Interviewer: The target is a ricin B lectin domain-containing protein from Polyporaceae, possibly a single domain of it: MTVQIKPSHTYRFIHAKSRAVLDLSMADFKSVAAGTWADSDNQKWVAERARSVPETGATRWTFRNVATGLYLGIDGVPRSAARVAATRTETEWDVRPDREDPAALRVVVPTARLALQLGDKGTPQQGAPAMLWENRDGEDQRWQLEEDKRSY

The starting design is a 70-residue minibinder: SPKLTGEERRRLQRKLKRLLNLFRAYNRQMNELPEKGLTAPEDKAEFERLKREHSETYKKIEAVLARLAQ

A model of the two together, with the target as the first chain:
């Protein structure tokens, strides 16, 4: 399966192993963590093309939260165990097919060997923080992006 | 020491409500504008203006939340 992200379209991020979605906390407008899908706007992210174009030609993406207008970003410097959080400015993400599971995607910090995952080892529970870890072949870094289609 | 009177807390809570309404309004406009395409220079400029106003509003929200947490 090849994912085709469309600019200005809205998506939910489903963690393949746990089925939790990326959920931006409406209590602090910063914490991004595992949540149960509730069809709420804080679990929905608008994709836009990033400004930089890598030499490979792959499109990089930014993701803006529908409920808050804040971006899927990184709290502090990109490194292993860094928290993924809502930020005022864009972070560019590289979304690539998983090498072992053709139905899954990896969400990667460009120019770094860091991928999005949930923080709990084993099966992540609701509330598990979104974070960066070394990009490696593992179930914890597999995601599905599902489009949220809205009638106007 | 951080001493919020009941009156000061209520005042901050009203300010937060106003800021959240403004924040949500900018957010709605930021969501709606790209749906029509960001091809014209005027639309791109308007999106960047909304983004600046939204970011400034968020800073004020952060400050109010910090004061209320004391």
């Amino acid at each position: 399966m090849t994912v085709q992200i469309k600019p200005s379209h809205t998506y939910r991020f489903i963690h393949a192993k746990s089925r939790a979605v990326l959920d931006l906390s409406m209590a602090d407008f910063k914490s991004v963590a595992a949540g149960t899908w509730a069809d709420s706007d804080n679990q929905k992210w608008v994709a836009e093309r990033a400004r930089s174009v890598p030499e490979t030609g792959a499109t990089r993406w930014t993701f803006r939260n529908v409920a808050t207008g804040l971006y899927l970003g990184i709290d502090g410097v990109p490194r292993s165990a860094a928290r993924v959080a809502a930020t005022r400015t864009e972070t560019e993400w590289d979304v690539r097919p998983d090498r072992e599971d053709p139905a899954a995607l990896r969400v990667v910090v460009p120019t770094a060997r860091l991928a999005l995952q949930l923080g709990d080892k084993g099966t992540p529970q609701q509330g598990a923080p979104a974070m960066l870890w070394e990009n490696r072949d593992g179930e914890d870094q597999r995601w599905q992006l599902e489009e949220d289609k809205r009638s106007y | 020491s951080p001493k919020l009177t009941g009156e000061e807390r209520r005042r901050l809570q009203r300010k937060l409500k106003r800021l959240l309404n403004l924040f949500r309004a900018y957010n709605r406009q930021m969501n709606e504008l790209p749906e029509k395409g960001l091809t014209a220079p005027e639309d791109k400029a308007e999106f960047e203006r909304l983004k600046r106003e939204h970011s400034e509003t968020y800073k004020k929200i952060e400050a109010v939340l910090a004061r209320l947490a004391q």

How does it sit?

Designer: Two helices lie against a site made mostly of loops. On helix 1, Leu20 rests on target Phe29 and Phe23 on target Thr68 and Leu70, while Asn27 and Asn31 hydrogen-bond to the target backbone around Val66. Helix 2 brings His54 to target Thr68, and Ser55, Tyr58 and Lys59 to target Arg88. These structures, and every effect on binding, come from computation rather than experiment.

Interviewer: Call the best design so far the parent. Is isoleucine 61 to aspartate a gain-of-binding variant?

Designer: No, it is predicted to lose binding heavily. Ile61, on helix 2, has no steady target contact, yet the variant cannot be placed reliably. The contacts don't explain this; a charge may disturb the binder's own packing.

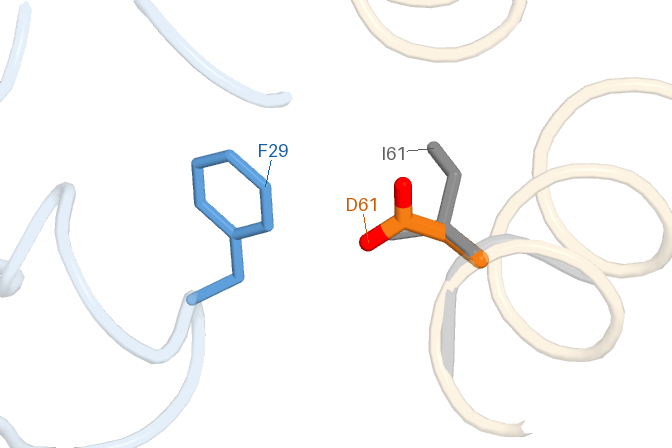
Isoleucine 61 (gray) to aspartate (orange), laid onto the parent's pose, with target Phe29 (blue). Here and below, any dashes link polar atoms that lie close in one sampled model; only those that persist from model to model count as bonds in the text.

Interviewer: Does methionine 30 to glutamate make a better or a worse binder?

Designer: A far worse one, as modelled. Met30, on helix 1, hydrogen-bonds through its backbone to target Arg64, and with glutamate no dependable pose emerges. Glutamate has the same backbone, so the likely trouble is trading a hydrophobic side chain for a charge.

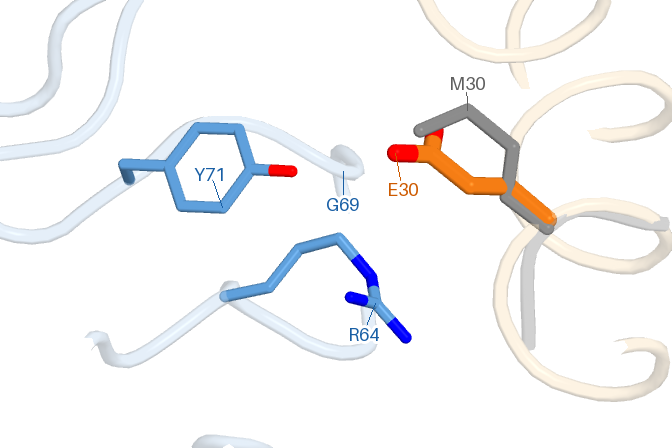
Methionine 30 to glutamate on the parent's pose, with target Arg64, Gly69 and Tyr71.

Interviewer: Your verdict on phenylalanine 23 to tyrosine with glutamate 35 to aspartate: help, hindrance or neither?

Designer: A predicted hindrance. On helix 1, Tyr23 adds a hydrogen bond to the backbone of target Thr68 but gives up target Leu70, and the shorter Asp35 only grazes target Tyr152, where glutamate packs. Binder Asn31 gains a bond to target Arg64. Lost packing may outweigh the new bonds, but either replacement could be responsible.

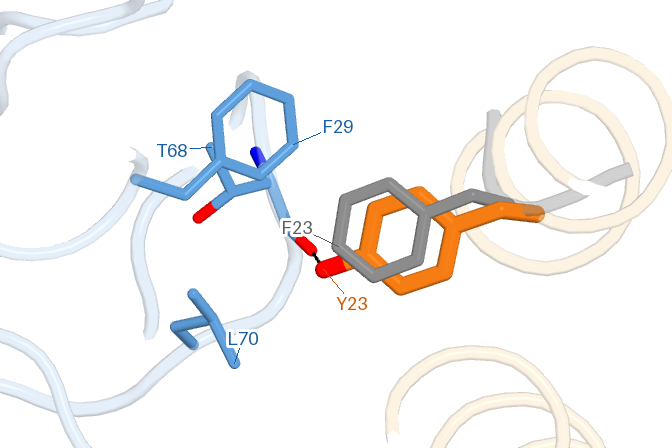
Phenylalanine 23 to tyrosine, with target Phe29, Thr68 and Leu70.

Interviewer: With histidine 54 to methionine, is binding tighter or looser than the parent's?

Designer: Much looser, by prediction. His54 bonds to the backbone of target Thr68 and lies against target Gly69 and Leu70. Methionine leaves the pose uncertain, perhaps because it offers neither the hydrogen-bond donor nor the flat ring.

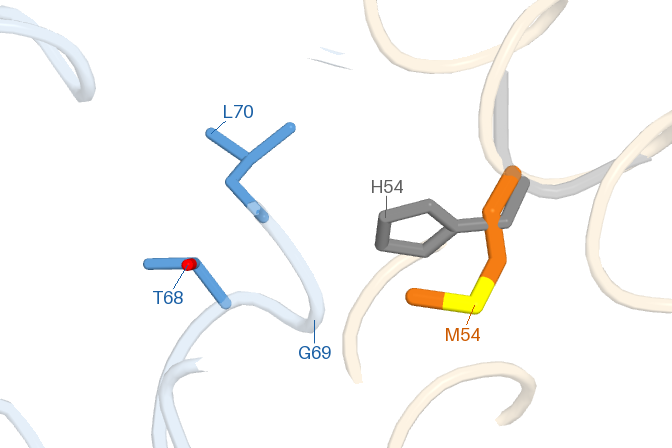
Histidine 54 to methionine on the parent's pose, with target Thr68, Gly69 and Leu70.

Interviewer: Is lysine 51 to isoleucine with histidine 54 to glutamine bad news?

Designer: Yes, very bad news for predicted binding. Lys51, on helix 2, leans on target Tyr71 and forms a salt bridge with target Glu90. Isoleucine cannot make that bridge, glutamine lacks histidine's ring, and no convincing pose remains. Their effects can't be separated.

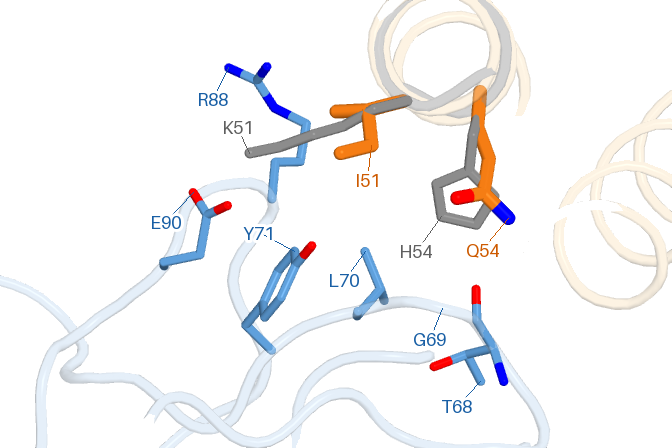
Lysine 51 to isoleucine and histidine 54 to glutamine on the parent's pose, with target Thr68, Tyr71 and Glu90.

Interviewer: If we change lysine 59 to alanine, do we lose affinity?

Designer: No, computed affinity is kept. Lys59 presses against target Arg88 despite their shared positive charge, while alanine hardly reaches it. Less repulsion may offset less packing. The starting design remains the parent.

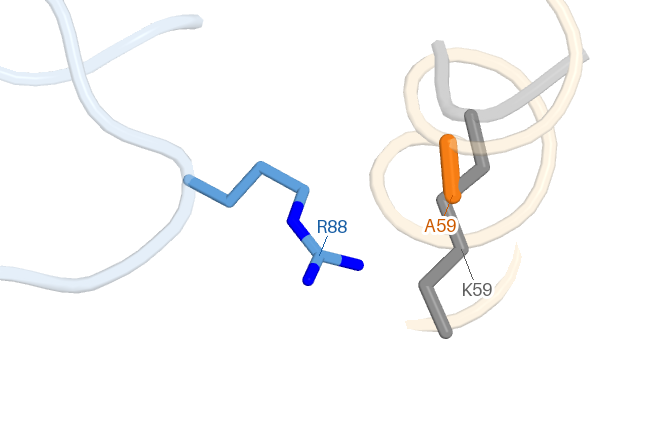
Lysine 59 to alanine, with target Arg88.

Interviewer: Does proline 34 to arginine count as a gain of binding?

Designer: Yes, it is predicted to gain binding, and becomes the parent. Pro34, on helix 1, only brushes the target, whereas arginine lies against target Arg64, like charges notwithstanding. The pose shifts: binder Arg24 meets target Met26 and Phe29, and binder Leu65 meets target Asp28, while binder Phe47 leaves target Arg64 and binder Lys51 leaves target Tyr71 and Glu90. The benefit may lie in this whole rearrangement.

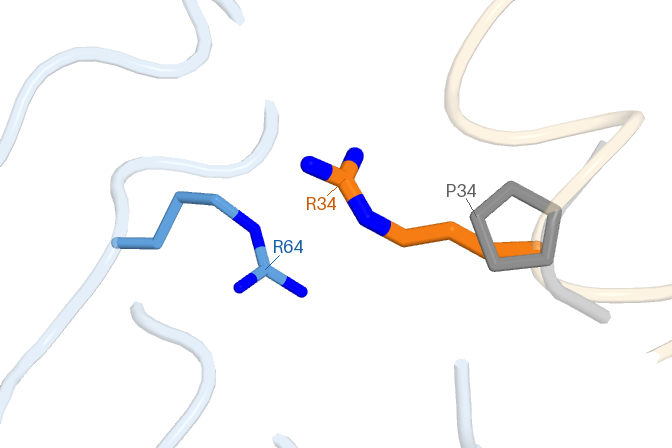
Proline 34 to arginine, with the old binder laid onto the new pose beside target Arg64.

Interviewer: Is the binder better or worse with asparagine 27 to aspartate?

Designer: Far worse, the prediction says. Asn27 hydrogen-bonds to the backbone of target Val66, Ala67 and Gly69, and with aspartate the binder has no clear placement. The shape is similar, but a negative charge facing backbone carbonyls is probably unwelcome.

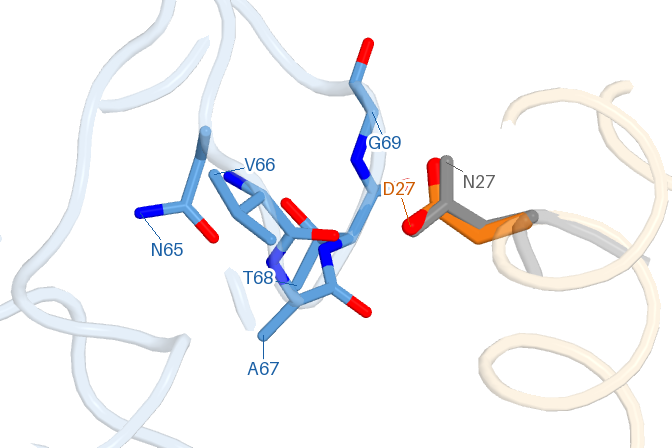
Asparagine 27 to aspartate on the parent's pose, with target Asn65 through Gly69.

Interviewer: Is arginine 24 to valine a help, a hindrance or neither?

Designer: A help to modelled binding, and it is carried forward. On helix 1, valine keeps arginine's contact with target Phe29 and drops target Met26. Binder Lys59 also no longer sits near the like charge of target Arg88. A compact hydrophobic group may suit the aromatic ring better than a long, charged one.

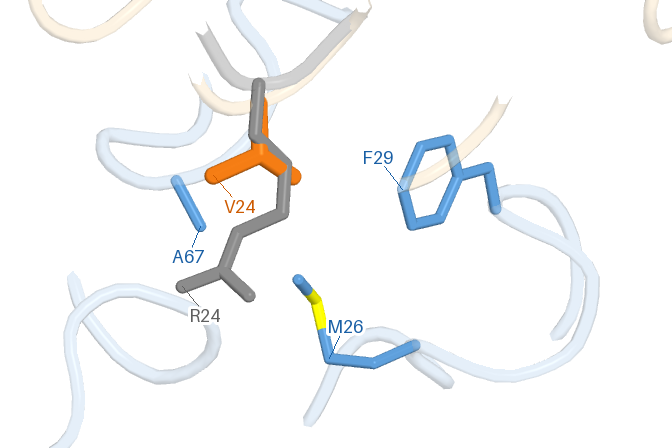
Arginine 24 to valine, with target Met26, Phe29 and Ala67.

Interviewer: Does the arginine 34 to histidine variant bind more tightly or more loosely?

Designer: More loosely, as computed. Histidine trades target Arg64 and Tyr152 for target Ser8 and Val46, bonding to the serine's backbone. The pose shifts, and although helix 2 regains contacts, including the bridge to target Glu90, binder Val24 loses target Phe29 and binder Asn31 loses target Tyr152. Arginine seems to seat helix 1 better, and it stays.

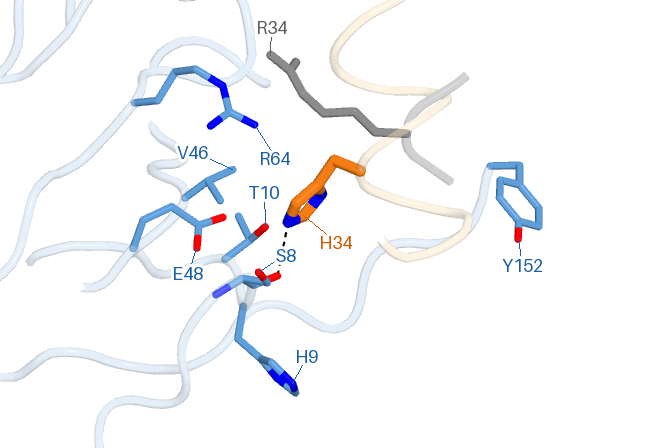
Arginine 34 to histidine, with target Ser8, Val46, Arg64 and Tyr152.

Interviewer: Is leucine 20 to arginine with lysine 59 to aspartate bad news?

Designer: No, it's good news for predicted binding, and both enter the parent. Arg20 keeps leucine's contact with target Phe29, adds packing against target Asp28, and bonds to the backbone of target Ala27 and Asp28. Asp59 forms a salt bridge with target Arg88, where lysine by now has no steady contact, and binder Ser55 adds a backbone bond to that arginine. Either replacement could supply the gain.

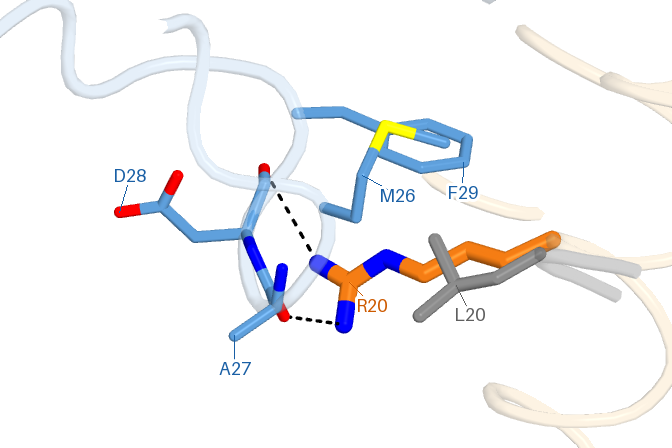
Leucine 20 to arginine, with target Met26 through Phe29.

Interviewer: Does glutamate 42 to alanine cost affinity?

Designer: No, expected affinity holds. Neither side chain at this helix 2 position steadily touches the target. Binder Arg20 loses its bond to target Asp28 without evident cost, and the parent is unchanged.

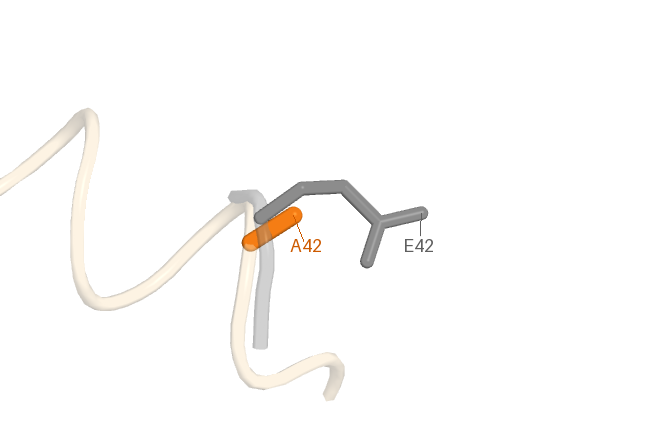
Glutamate 42 to alanine, with no target residue close enough to draw.

Interviewer: Is glutamate 35 to aspartate, alone, a gain-of-binding variant?

Designer: No, the predicted effect is neutral. Glu35 now bridges to target Arg150 and rests on target Tyr152, while aspartate only skims target Ser151 and Tyr152, so those contacts look dispensable. That casts suspicion on binder Tyr23 in the earlier pair, though the parent differs.

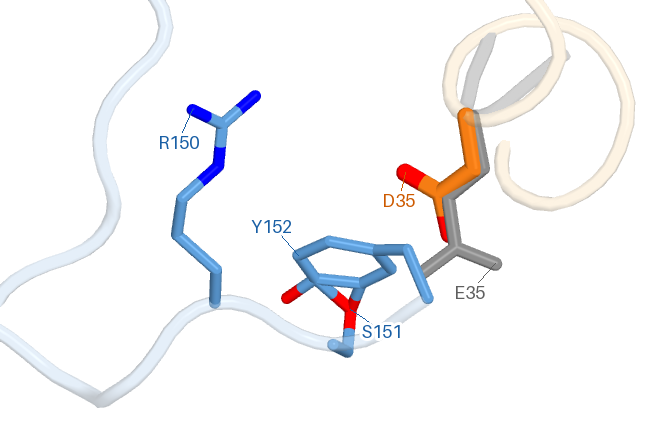
Glutamate 35 to aspartate, with target Arg150, Ser151 and Tyr152.

Interviewer: Does asparagine 27 to glutamine give a better or a worse binder?

Designer: Neither; it is modelled as comparable. Glutamine exchanges the bonds to the backbone of target Val66 and Ala67 for packing along target Ala67 to Gly69. A neutral amide apparently fits even without those bonds, which points to charge as aspartate's problem. The parent keeps asparagine.

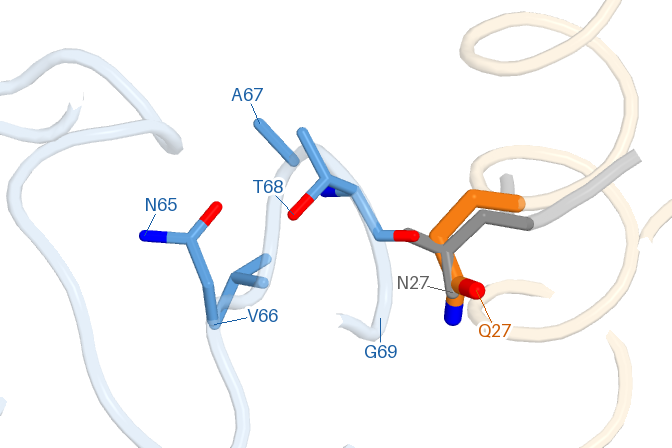
Asparagine 27 to glutamine, with target Asn65 through Gly69.

Interviewer: What about arginine 20 to phenylalanine with glutamate 35 to alanine: help or hindrance?

Designer: Neither, really, in the prediction. Phe20 covers target Ala27 to Phe29 without arginine's hydrogen bonds, Ala35 gives up the bridge to target Arg150, and binder Glu62 gains one to target Arg88. Gains and losses may balance, and neither replacement is kept.

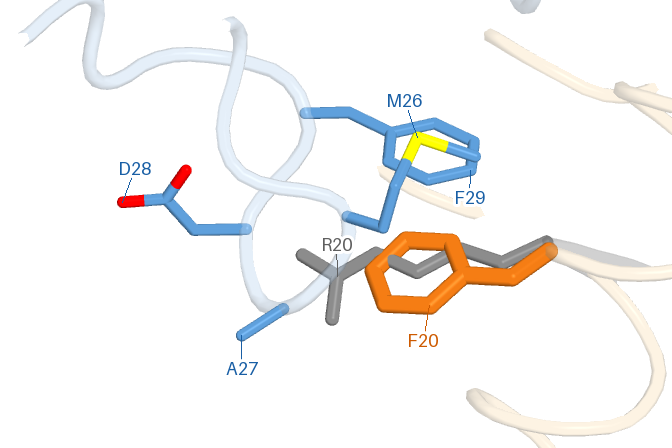
Arginine 20 to phenylalanine, with target Met26 through Phe29.

Interviewer: Does asparagine 27 to phenylalanine tighten or loosen binding?

Designer: It is predicted to loosen it greatly. The ring lies along target Val66 to Gly69 without asparagine's hydrogen bonds. Binder Asn31 also loses its bond to target Val66, and binder Arg20 slips from target Asp28 to Ala27. The bulk probably displaces its neighbours, and new packing by binder Ile61 and Leu65 doesn't compensate.

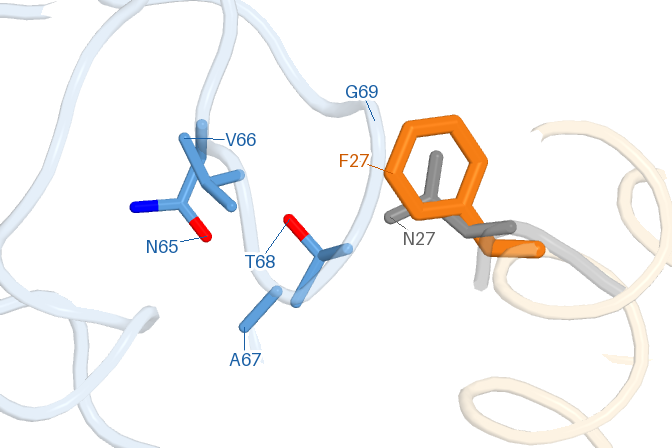
Asparagine 27 to phenylalanine, with target Asn65 through Gly69.

Interviewer: Is aspartate 59 to serine bad news?

Designer: No, neither good nor bad for computed binding. Serine hydrogen-bonds to target Arg88 in place of the salt bridge, and binder Glu62 forms a bridge there instead, perhaps covering the loss. Aspartate stays.

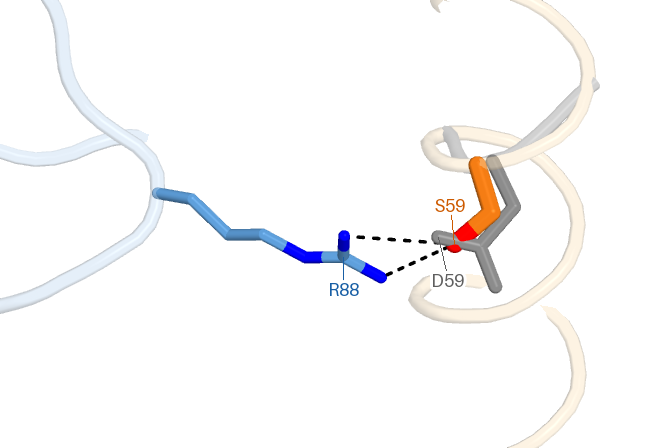
Aspartate 59 to serine, with target Arg88.

Interviewer: Which design ranks best overall?

Designer: The one combining leucine 20 to arginine, arginine 24 to valine, proline 34 to arginine and lysine 59 to aspartate. Its interface is confidently modelled, and it is predicted to bind far better than the start: SPKLTGEERRRLQRKLKRLRNLFVAYNRQMNELREKGLTAPEDKAEFERLKREHSETYDKIEAVLARLAQ

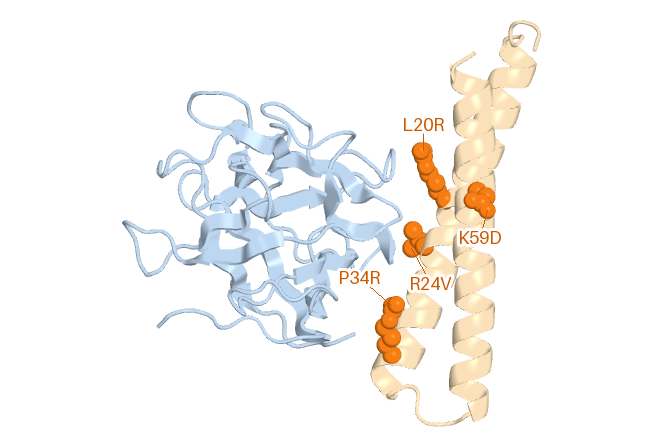
The final complex, with the target pale blue, the binder pale orange and side chains that differ from the start as orange spheres.

Interviewer: What does this target want from a binder?

Designer: At the centre, the predictions favor polar side chains that fit the target backbone from Val66 to Gly69: a neutral amide at binder position 27 and histidine at 54, with Asn31 and Phe23 alongside. Around target Phe29, they favor compact valine at binder position 24 and accept arginine or phenylalanine at 20, each seen only in a paired replacement. Beside target Arg64 and Tyr152, they prefer arginine at binder position 34 to proline or histidine. Target Arg88 is met by binder Ser55, Tyr58 and either aspartate or serine at 59.

Binder positions 35 and 42 look tolerant. The predictions argue against acidic replacements at binder positions 27, 30 and 61, a bulky ring at 27, methionine at 54 and, less certainly, tyrosine at 23.